# Shaping a nanobody against the bleomycin resistance protein

The target is the bacterial bleomycin resistance protein: MNASRMNPILPVSDLPHVVAVLTSILGRRATFVDGERWAQFDLGGGRLALAAGGAAEDGPALAVKVSRLDATVARLRADGYRVGDTGRGPHERSATVTVDGATGWSVVLYEPLEP

The starting nanobody, numbered sequentially rather than by an antibody scheme, is: QVQLQESGGGLVQAGGSLRLSCAASGSVSNFRLRGWYRQAPGKEREFVAGITIGGNALYADSVKGRFTISRDNAKNTVYLQMNSLKPEDTAVYYCAVVRIVRLYGGYLLDEDYAYWGQGTQVTVSS

The predicted pose of the binder on its target:
């Protein structure tokens, strides 16, 4: 199976407040909170990230973990979809898929690097 | 590739203290979180405490103020100091090294690729 996890990443302006609201709604505490800039929640196999500050400027995204990034990108391009250049961070490779340009969010495919 | 050796578990009275140790063999430089999870009988494994490579400590809310995570980089070891123990802290405690992905300047934990210790029993009697 190529895709193994979906991670909505939602920008927020006031991370402590949103974490408190979601904790109340979900009946579950954040899995972790990193300062006032990032938080993760897990519920029922679902995962949500909250981004604040500079991270929020990238806008909303759905980050999708894939095991075969290059093949997935090649297939999407062959099918006529717009996929940006493959990027590389210290722990992952990634590529952004333009799904609905009118609403201002994107799909970010990522493939974790082996240690 | 990475082997984790826990020590320091045991039986303790409520209100007591224990210190868990986790020594790692092999390179952990590509992992962003070293920490502890626990599992009580009939429950899912849950995060307890972790320390990022930058030295930031993260705690589950149920242990904040009572547990302290620390590290000794020269010994490649992390420690969990557990104070004011309660019967609900009774569990098998697992040392872990968890891969993380860094997107948008944040962290996505990747427990699908993690190394786990064999576990050490902590039992807190009332």
């Amino acid at each position: 199976m190529n895709a193994s996890r979906m991670n909505p990443i939602l920008p927020v302006s006031d991370l402590p407040h949103v974490v408190a609201v979601l904790t109340s709604i979900l009946g579950r505490r954040a899995t972790f909170v990193d300062g006032e800039r990032w938080a993760q929640f897990d519920l029922g196999g679902g995962r949500l990230a909250l981004a604040a500050g500079g991270a929020a400027e990238d806008g909303p995204a759905l980050a999708v973990k894939v095991s075969r990034l290059d093949a997935t990108v090649a297939r999407l391009r062959a099918d006529g979809y717009r996929v940006g250049d493959t990027g590389r961070g210290p722990h992952e490779r990634s590529a952004t898929v333009t799904v609905d340009g009118a609403t201002g969010w994107s799909v970010v495919l990522y493939e974790p690097l082996e240690p | 590739q990475v082997q984790l050796q826990e020590s320091g578990g045991g039986l303790v009275q409520a209100g007591g203290s224990l210190r868990l140790s986790c020594a790692a063999s092999g390179s952990v430089s590509n992992f962003r979180l070293r920490g502890w999870y626990r599992q009580a009988p009939g429950k899912e494994r849950e995060f307890v405490a972790g320390i990022t490579i930058g030295g930031n400590a993260l705690y589950a809310d149920s242990v904040k103020g009572r547990f302290t995570i620390s590290r000794d980089n020269a010994k490649n070891t992390v420690y969990l100091q557990m104070n004011s123990l309660k019967p609900e802290d009774t569990a098998v405690y697992y040392c872990a090294v968890v891969r993380i992905v860094r997107l948008y300047g944040g962290y996505l934990l990747d427990e699908d690729y993690a190394y786990w210790g064999q576990g050490t029993q902590v039992t807190v009697s009332s």

All structures and outcomes here are computer predictions of binding, not measurements.

## CDR3 beside the target's Glu92 and Trp38

Round 1 makes Ile100→Gln + Arg102→His + Asp112→Glu in the binder's CDR3. Ile100 grazes target His91, Arg102 hydrogen-bonds through its backbone to target Glu92 while lying near the like-charged target Arg37, and Asp112 forms salt bridges with target Arg5 and Lys65. The variant scores far below the starting design, which remains the current lead. No reliable pose emerges, so the damage cannot be traced to any one mutation.

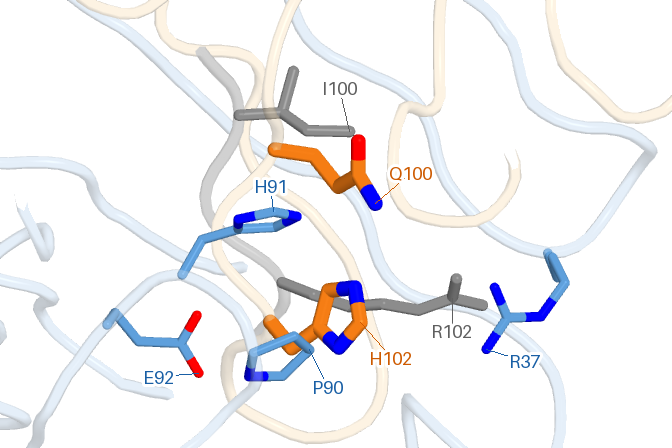
Arg102→His and Ile100→Gln near target Arg37, His91 and Glu92, with old side chains gray, new ones orange and target residues blue. The close-ups each come from a single predicted structure, whose polar contacts are dashed; some don't hold up in repeat predictions, and the text doesn't count them.

Round 2 tries Gly106→Pro + Tyr107→Glu. Gly106 brushes target Trp38, to which the backbone of Tyr107 hydrogen-bonds. This pair also scores far below the current lead, with no dependable placement on the target. Proline may restrict the loop's shape, or glutamate may suit the site poorly.

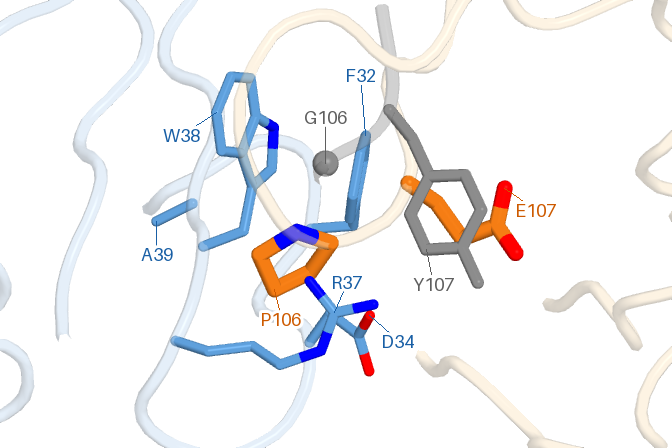
Tyr107→Glu and Gly106→Pro, overlaid on the earlier pose, near target Phe32, Asp34 and Trp38.

## CDR2 and the target's Asp34

Round 3 makes Asn56→His at a CDR2 position with no consistent target contact. It scores above the current lead and takes its place. His56 hydrogen-bonds to target Asp34 and rests against it, while binder Phe31 gains contacts with target Pro90, His91 and Leu113. The larger ring probably reaches a carboxylate that asparagine cannot hold steadily.

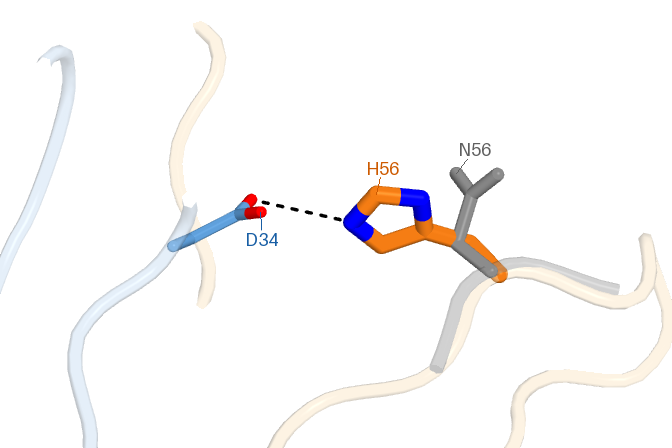
Asn56→His beside target Asp34, with the old binder overlaid on the new pose.

## The patch around the target's Tyr110

Round 4 tests Val101→Asn. This CDR3 valine nestles against target Glu92, Tyr110 and Pro112. The result scores far below the current lead, and its pose is uncertain. A polar amide is probably a poor partner for the tyrosine and proline rings.

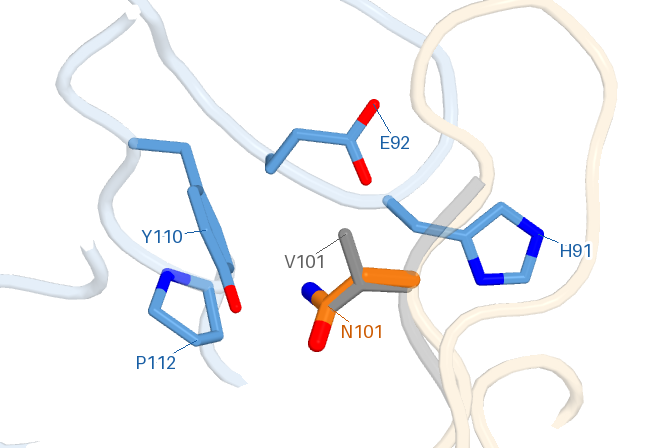
Val101→Asn among target His91, Glu92, Tyr110 and Pro112.

Round 5 places a charge against the same patch with Val101→Asp. Again the score falls far below the current lead's, without a trustworthy pose. Aspartate would likely have to shed water and sit beside the target's negative Glu92.

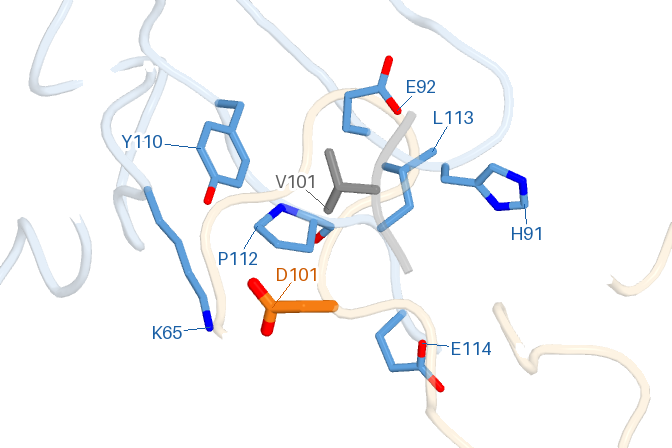
Val101→Asp, overlaid on the earlier pose, near target Glu92, Tyr110 and Pro112.

Round 6 offers that patch another hydrocarbon, Val101→Leu. It too scores far below the current lead and cannot be placed reliably. Hydrophobicity alone is evidently not enough. Taken together, these substitutions suggest that the site needs valine's compact, β-branched shape.

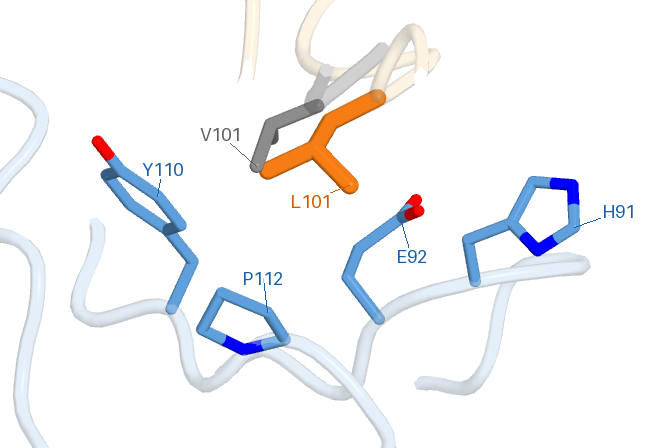
Val101→Leu among target His91, Glu92, Tyr110 and Pro112.

## The middle of CDR3, near the target's Arg37 and Asp58

Round 7 combines Arg102→His + Tyr104→Ser + Tyr113→Asn. Arg102 touches target His91 and bonds through its backbone to Glu92. Tyr104 lies against target Ile9, Trp38, Asp58, Ala61 and Val108, and Tyr113 against target Glu114. The combination scores below the current lead. His102 keeps the backbone bond, but Ser104 only skims target Trp38, Ala55 and Asp58, and Asn113 hardly reaches target Lys65. Lost packing at 104 is a plausible cause, though it is not isolated here.

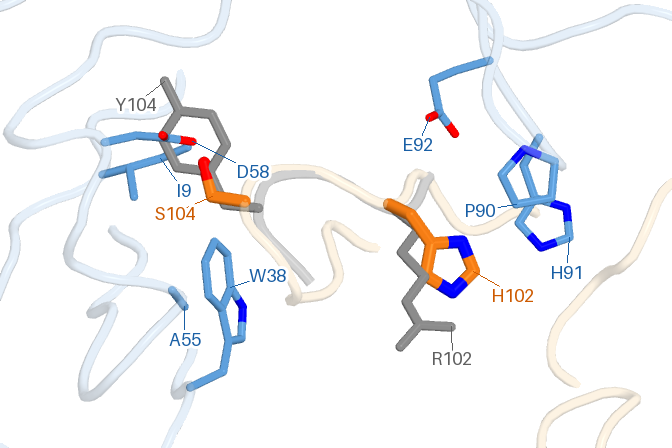
Tyr104→Ser and Arg102→His with target Ile9, Trp38, Asp58, His91 and Glu92.

In round 8, Gly105→Asp adds a side chain where the current lead has no lasting contact. The mutant scores below the lead. Asp105 does form a salt bridge with target Arg37, but binder Phe31 leaves target Pro90, and binder Lys64 loses its hydrogen bond to the backbone of target Val33. The ion pair may not repay the loss of glycine's flexibility.

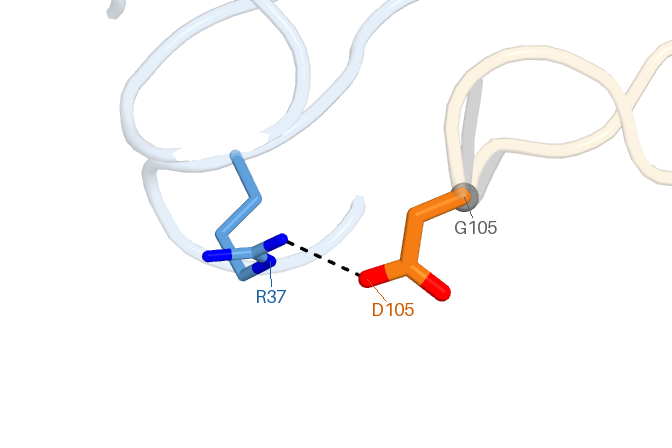
Gly105→Asp beside target Arg37.

Round 9 makes Tyr104→Arg, replacing the ring that lies against target Ile9, Trp38, Asp58, Ala61 and Val108. This scores above the current lead and is carried forward. Arg104 still presses against target Trp38 and Asp58, adding a salt bridge to Asp58 and a hydrogen bond to the backbone of target Gly59. Binder Asp61 also pairs with target Arg29, though the Lys64 bond is lost. Arginine probably suits the site because, unlike serine, it is long enough to pack while bringing a complementary charge.

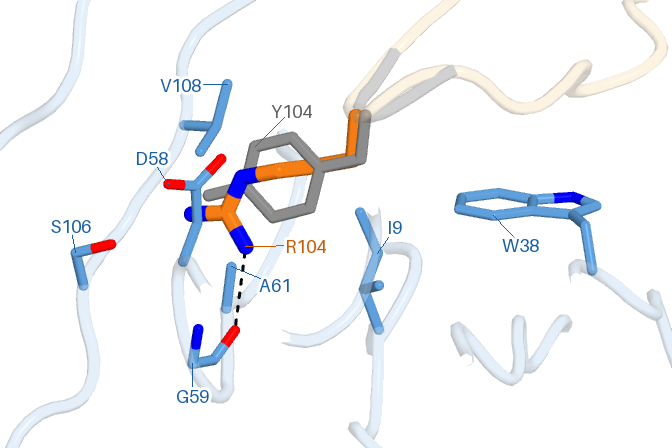
Tyr104→Arg among target Ile9, Trp38, Asp58 and Gly59.

## CDR1 and CDR3 around the target's His91 and Lys65

Round 10 pairs Asn30→Arg + Arg102→Lys. Asn30 lightly touches target His91, and the backbone of Arg102 bonds to target Glu92. Scoring above the current lead, the pair is adopted. Arg30 remains marginal, while Lys102 keeps the backbone bond and meets target Pro90. Target Glu114 gains a hydrogen bond from binder Ser29 and a salt bridge from binder Arg32. The benefit may come from CDR1 settling differently, but neither mutation can claim it alone.

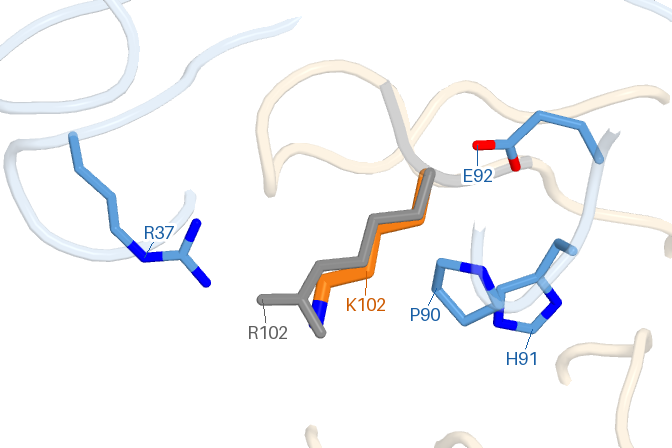
Arg102→Lys near target Arg37, Pro90, His91 and Glu92.

Round 11, Phe31→Tyr, adds a hydroxyl to a ring resting on target His91, Leu113 and Glu114. It scores about level with the current lead and is not kept. Tyrosine touches the same residues, so the hydroxyl seems to add little.

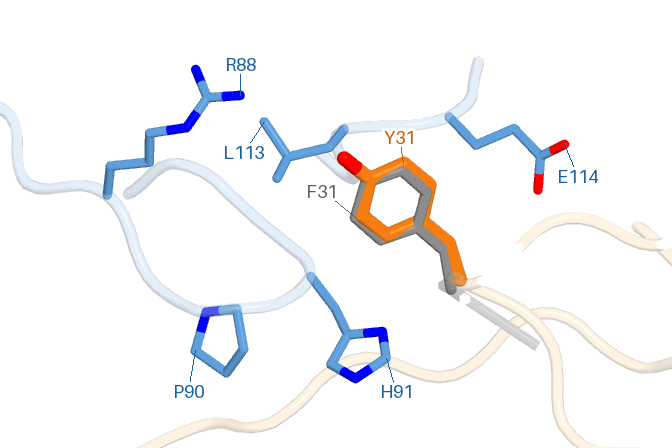
Phe31→Tyr beside target His91, Leu113 and Glu114.

Round 12 makes Ile100→Leu + Leu109→Asp + Asp110→Leu. Ile100 contacts target His91. Leu109 covers target Phe32 and bonds through its backbone to target Gln40 and Arg47, and Asp110 forms a salt bridge with target Lys65. The variant scores far below the current lead, and no convincing complex is predicted. Putting charge beside an aromatic ring and hydrocarbon beside a lysine plausibly mismatches both sites.

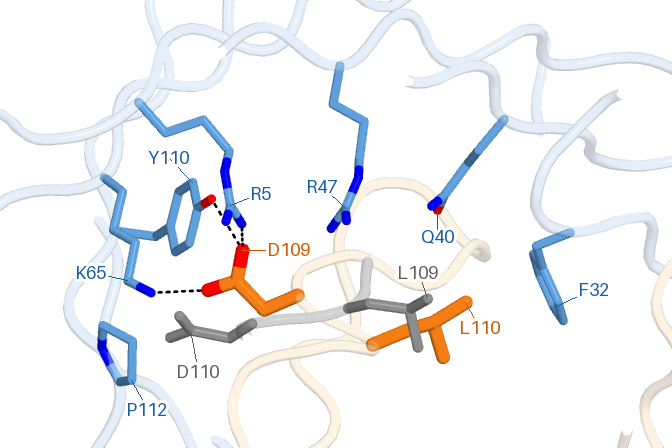
Leu109→Asp and Asp110→Leu near target Phe32, Gln40, Arg47 and Lys65.

Round 13 brings Phe31→Lys + Lys102→Tyr + Tyr113→Asp. Phe31 rests on target His91, Leu113 and Glu114, Lys102 contacts target Pro90 and Glu92, and Tyr113 grazes target Lys65 and Pro115. This set scores above the current lead and replaces it. Lys31 hydrogen-bonds to the backbone of target Pro90, bonds through its own backbone to His91, and still touches Glu114. Tyr102 retains the backbone bond to target Glu92, Asp113 has no stable partner, and binder Arg32 loses its salt bridge. The new bonds at 31 may explain the gain, but that contribution is not tested separately.

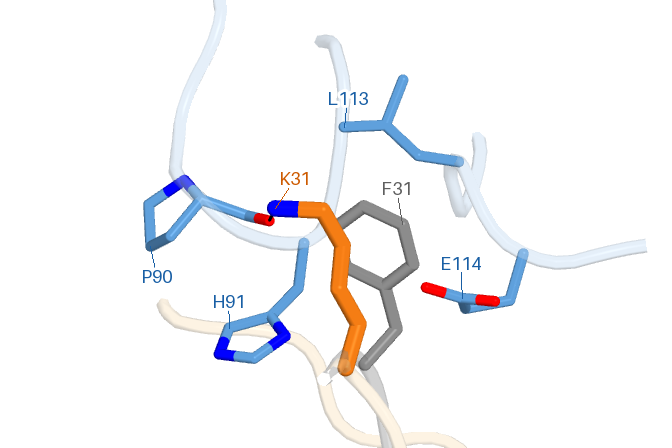
Phe31→Lys among target Pro90, His91, Leu113 and Glu114.

## CDR2 and CDR3 along the target's Phe32 and Trp38

Round 14 tests Arg32→Ala + Leu58→Tyr + Tyr59→Trp. Binder Arg32 bonds to the backbone of target Pro115, Leu58 sits against target Phe32 and Asp34, and Tyr59 skims target residues 31 to 33. The score drops far below the current lead's. Neither Ala32 nor Tyr58 holds a contact, and Trp59 only brushes target Phe32. Binder His56, Asp61 and Lys64 also lose polar interactions, suggesting that the bulkier rings push this face away.

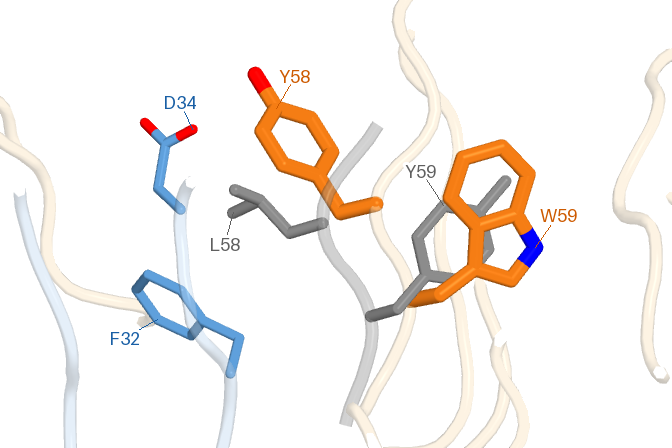
Leu58→Tyr and Tyr59→Trp near target Phe32 and Asp34.

Round 15 makes His56→Asn + Gly106→Leu. His56 hydrogen-bonds to target Asp34, and Gly106 just reaches target Trp38. The pair scores far below the current lead. Leu106 packs against target Ile9, Trp38 and Ala51, but Asn56 has no regular contact, binder Leu58 leaves target Phe32 and Asp34, and binder Arg104 leaves target Ile9. Undoing round 3 probably contributes, and the leucine may also crowd its neighbors.

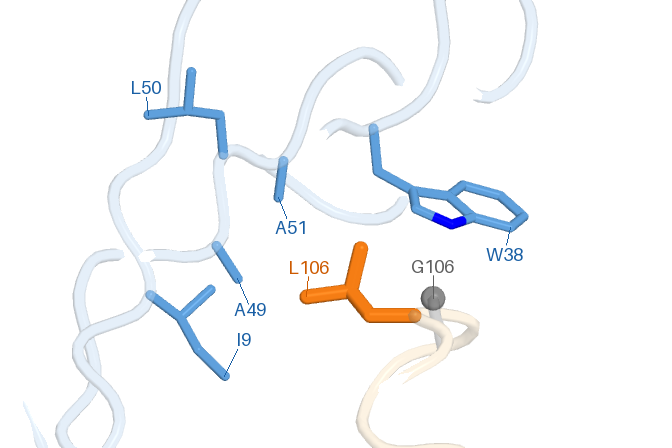
Gly106→Leu among target Ile9, Trp38 and Ala51.

Round 16 tries Ser29→Asn + Tyr107→Ile. Ser29 hydrogen-bonds to target Glu114, and the backbone of Tyr107 to target Trp38. The score is essentially unchanged, so the current lead stays. Both bonds survive, and Ile107 adds packing against target Phe32. Losses elsewhere, including binder Arg104's contact with target Trp38, may offset the additions.

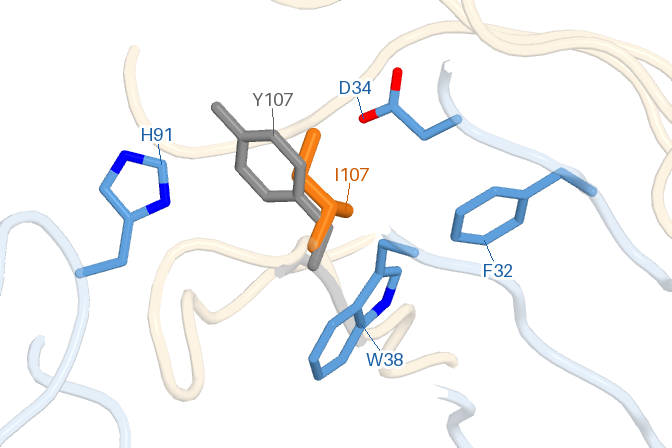
Tyr107→Ile near target Phe32, Asp34 and Trp38.

Round 17 makes Ile100→Tyr + Tyr107→Ile, at positions contacting target His91 and Trp38 respectively. It scores roughly even with the current lead and is set aside. Tyr100 keeps the packing and adds a backbone bond to target His91, while Ile107 preserves the bond to target Trp38. Position 107 probably tolerates this swap because that bond uses the main chain.

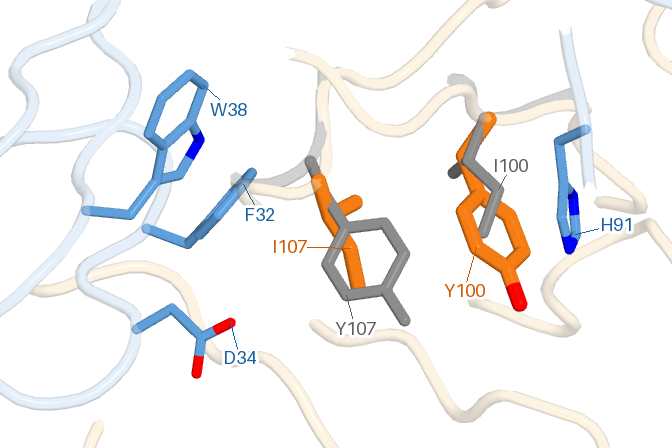
Tyr107→Ile and Ile100→Tyr with target Phe32, Trp38 and His91.

Round 18 makes Leu109→Ser alone. The leucine lies against target Phe32 and Gln40, with backbone bonds to target Gln40 and Arg47. The mutant scores far below the current lead. Serine keeps those bonds and adds another to Gln40, but the packing disappears, as do the salt bridges from binder Glu111 to target Arg47 and from binder Asp112 to target Lys65. Leucine's nonpolar bulk likely anchors this stretch of CDR3.

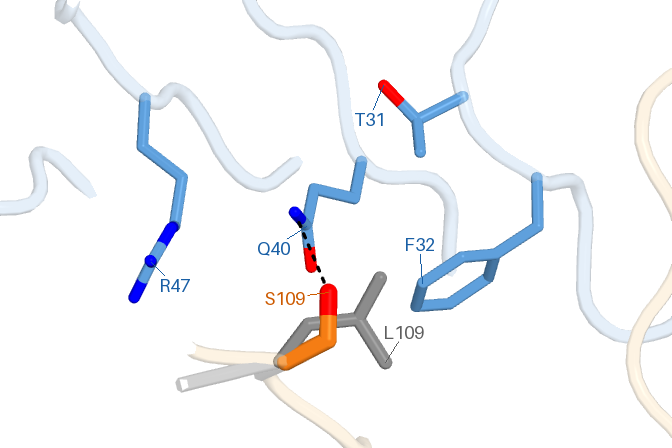
Leu109→Ser among target Thr31, Phe32, Gln40 and Arg47.

## The whole interface

The best design is the one from round 13, which scores far above the start and has a confidently predicted interface. It carries Asn30→Arg + Phe31→Lys + Asn56→His + Arg102→Tyr + Tyr104→Arg + Tyr113→Asp.

Its sequence is: QVQLQESGGGLVQAGGSLRLSCAASGSVSRKRLRGWYRQAPGKEREFVAGITIGGHALYADSVKGRFTISRDNAKNTVYLQMNSLKPEDTAVYYCAVVRIVYLRGGYLLDEDDAYWGQGTQVTVSS

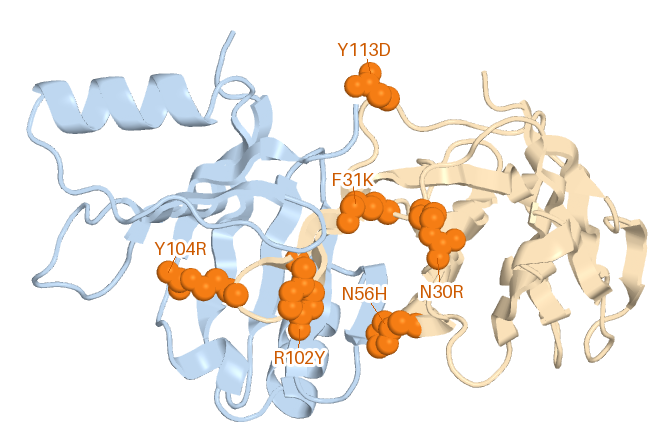
The final complex, with the target pale blue, the binder pale orange and side chains that differ from the start as orange spheres.

The predictions favor a CDR3 with well-fitted nonpolar anchors: valine at 101 against target Tyr110 and Pro112, and leucine at 109 against target Phe32. They also favor side chains that reach the target's acidic residues, with His56 for target Asp34 and Arg104 for target Asp58 each supported by a single mutation.

Other preferences are less certain, because they rest on modelled contacts or combined mutations. These include acidic residues at binder positions 110 to 112 facing target Arg5, Arg47 and Lys65, leucine at 58 against target Phe32, and lysine at 31 beside target Pro90. Binder positions 102 and 107 bond through the backbone and appear to accept some variety.

The predictions argue against a polar or larger residue at binder position 101, a small polar one at 109, and aspartate in place of Gly105. More tentatively, they discourage shrinking 104, replacing Gly106 or enlarging 58 and 59. A new hydrogen bond or salt bridge is no guarantee of better predicted binding, especially when it costs a well-packed anchor.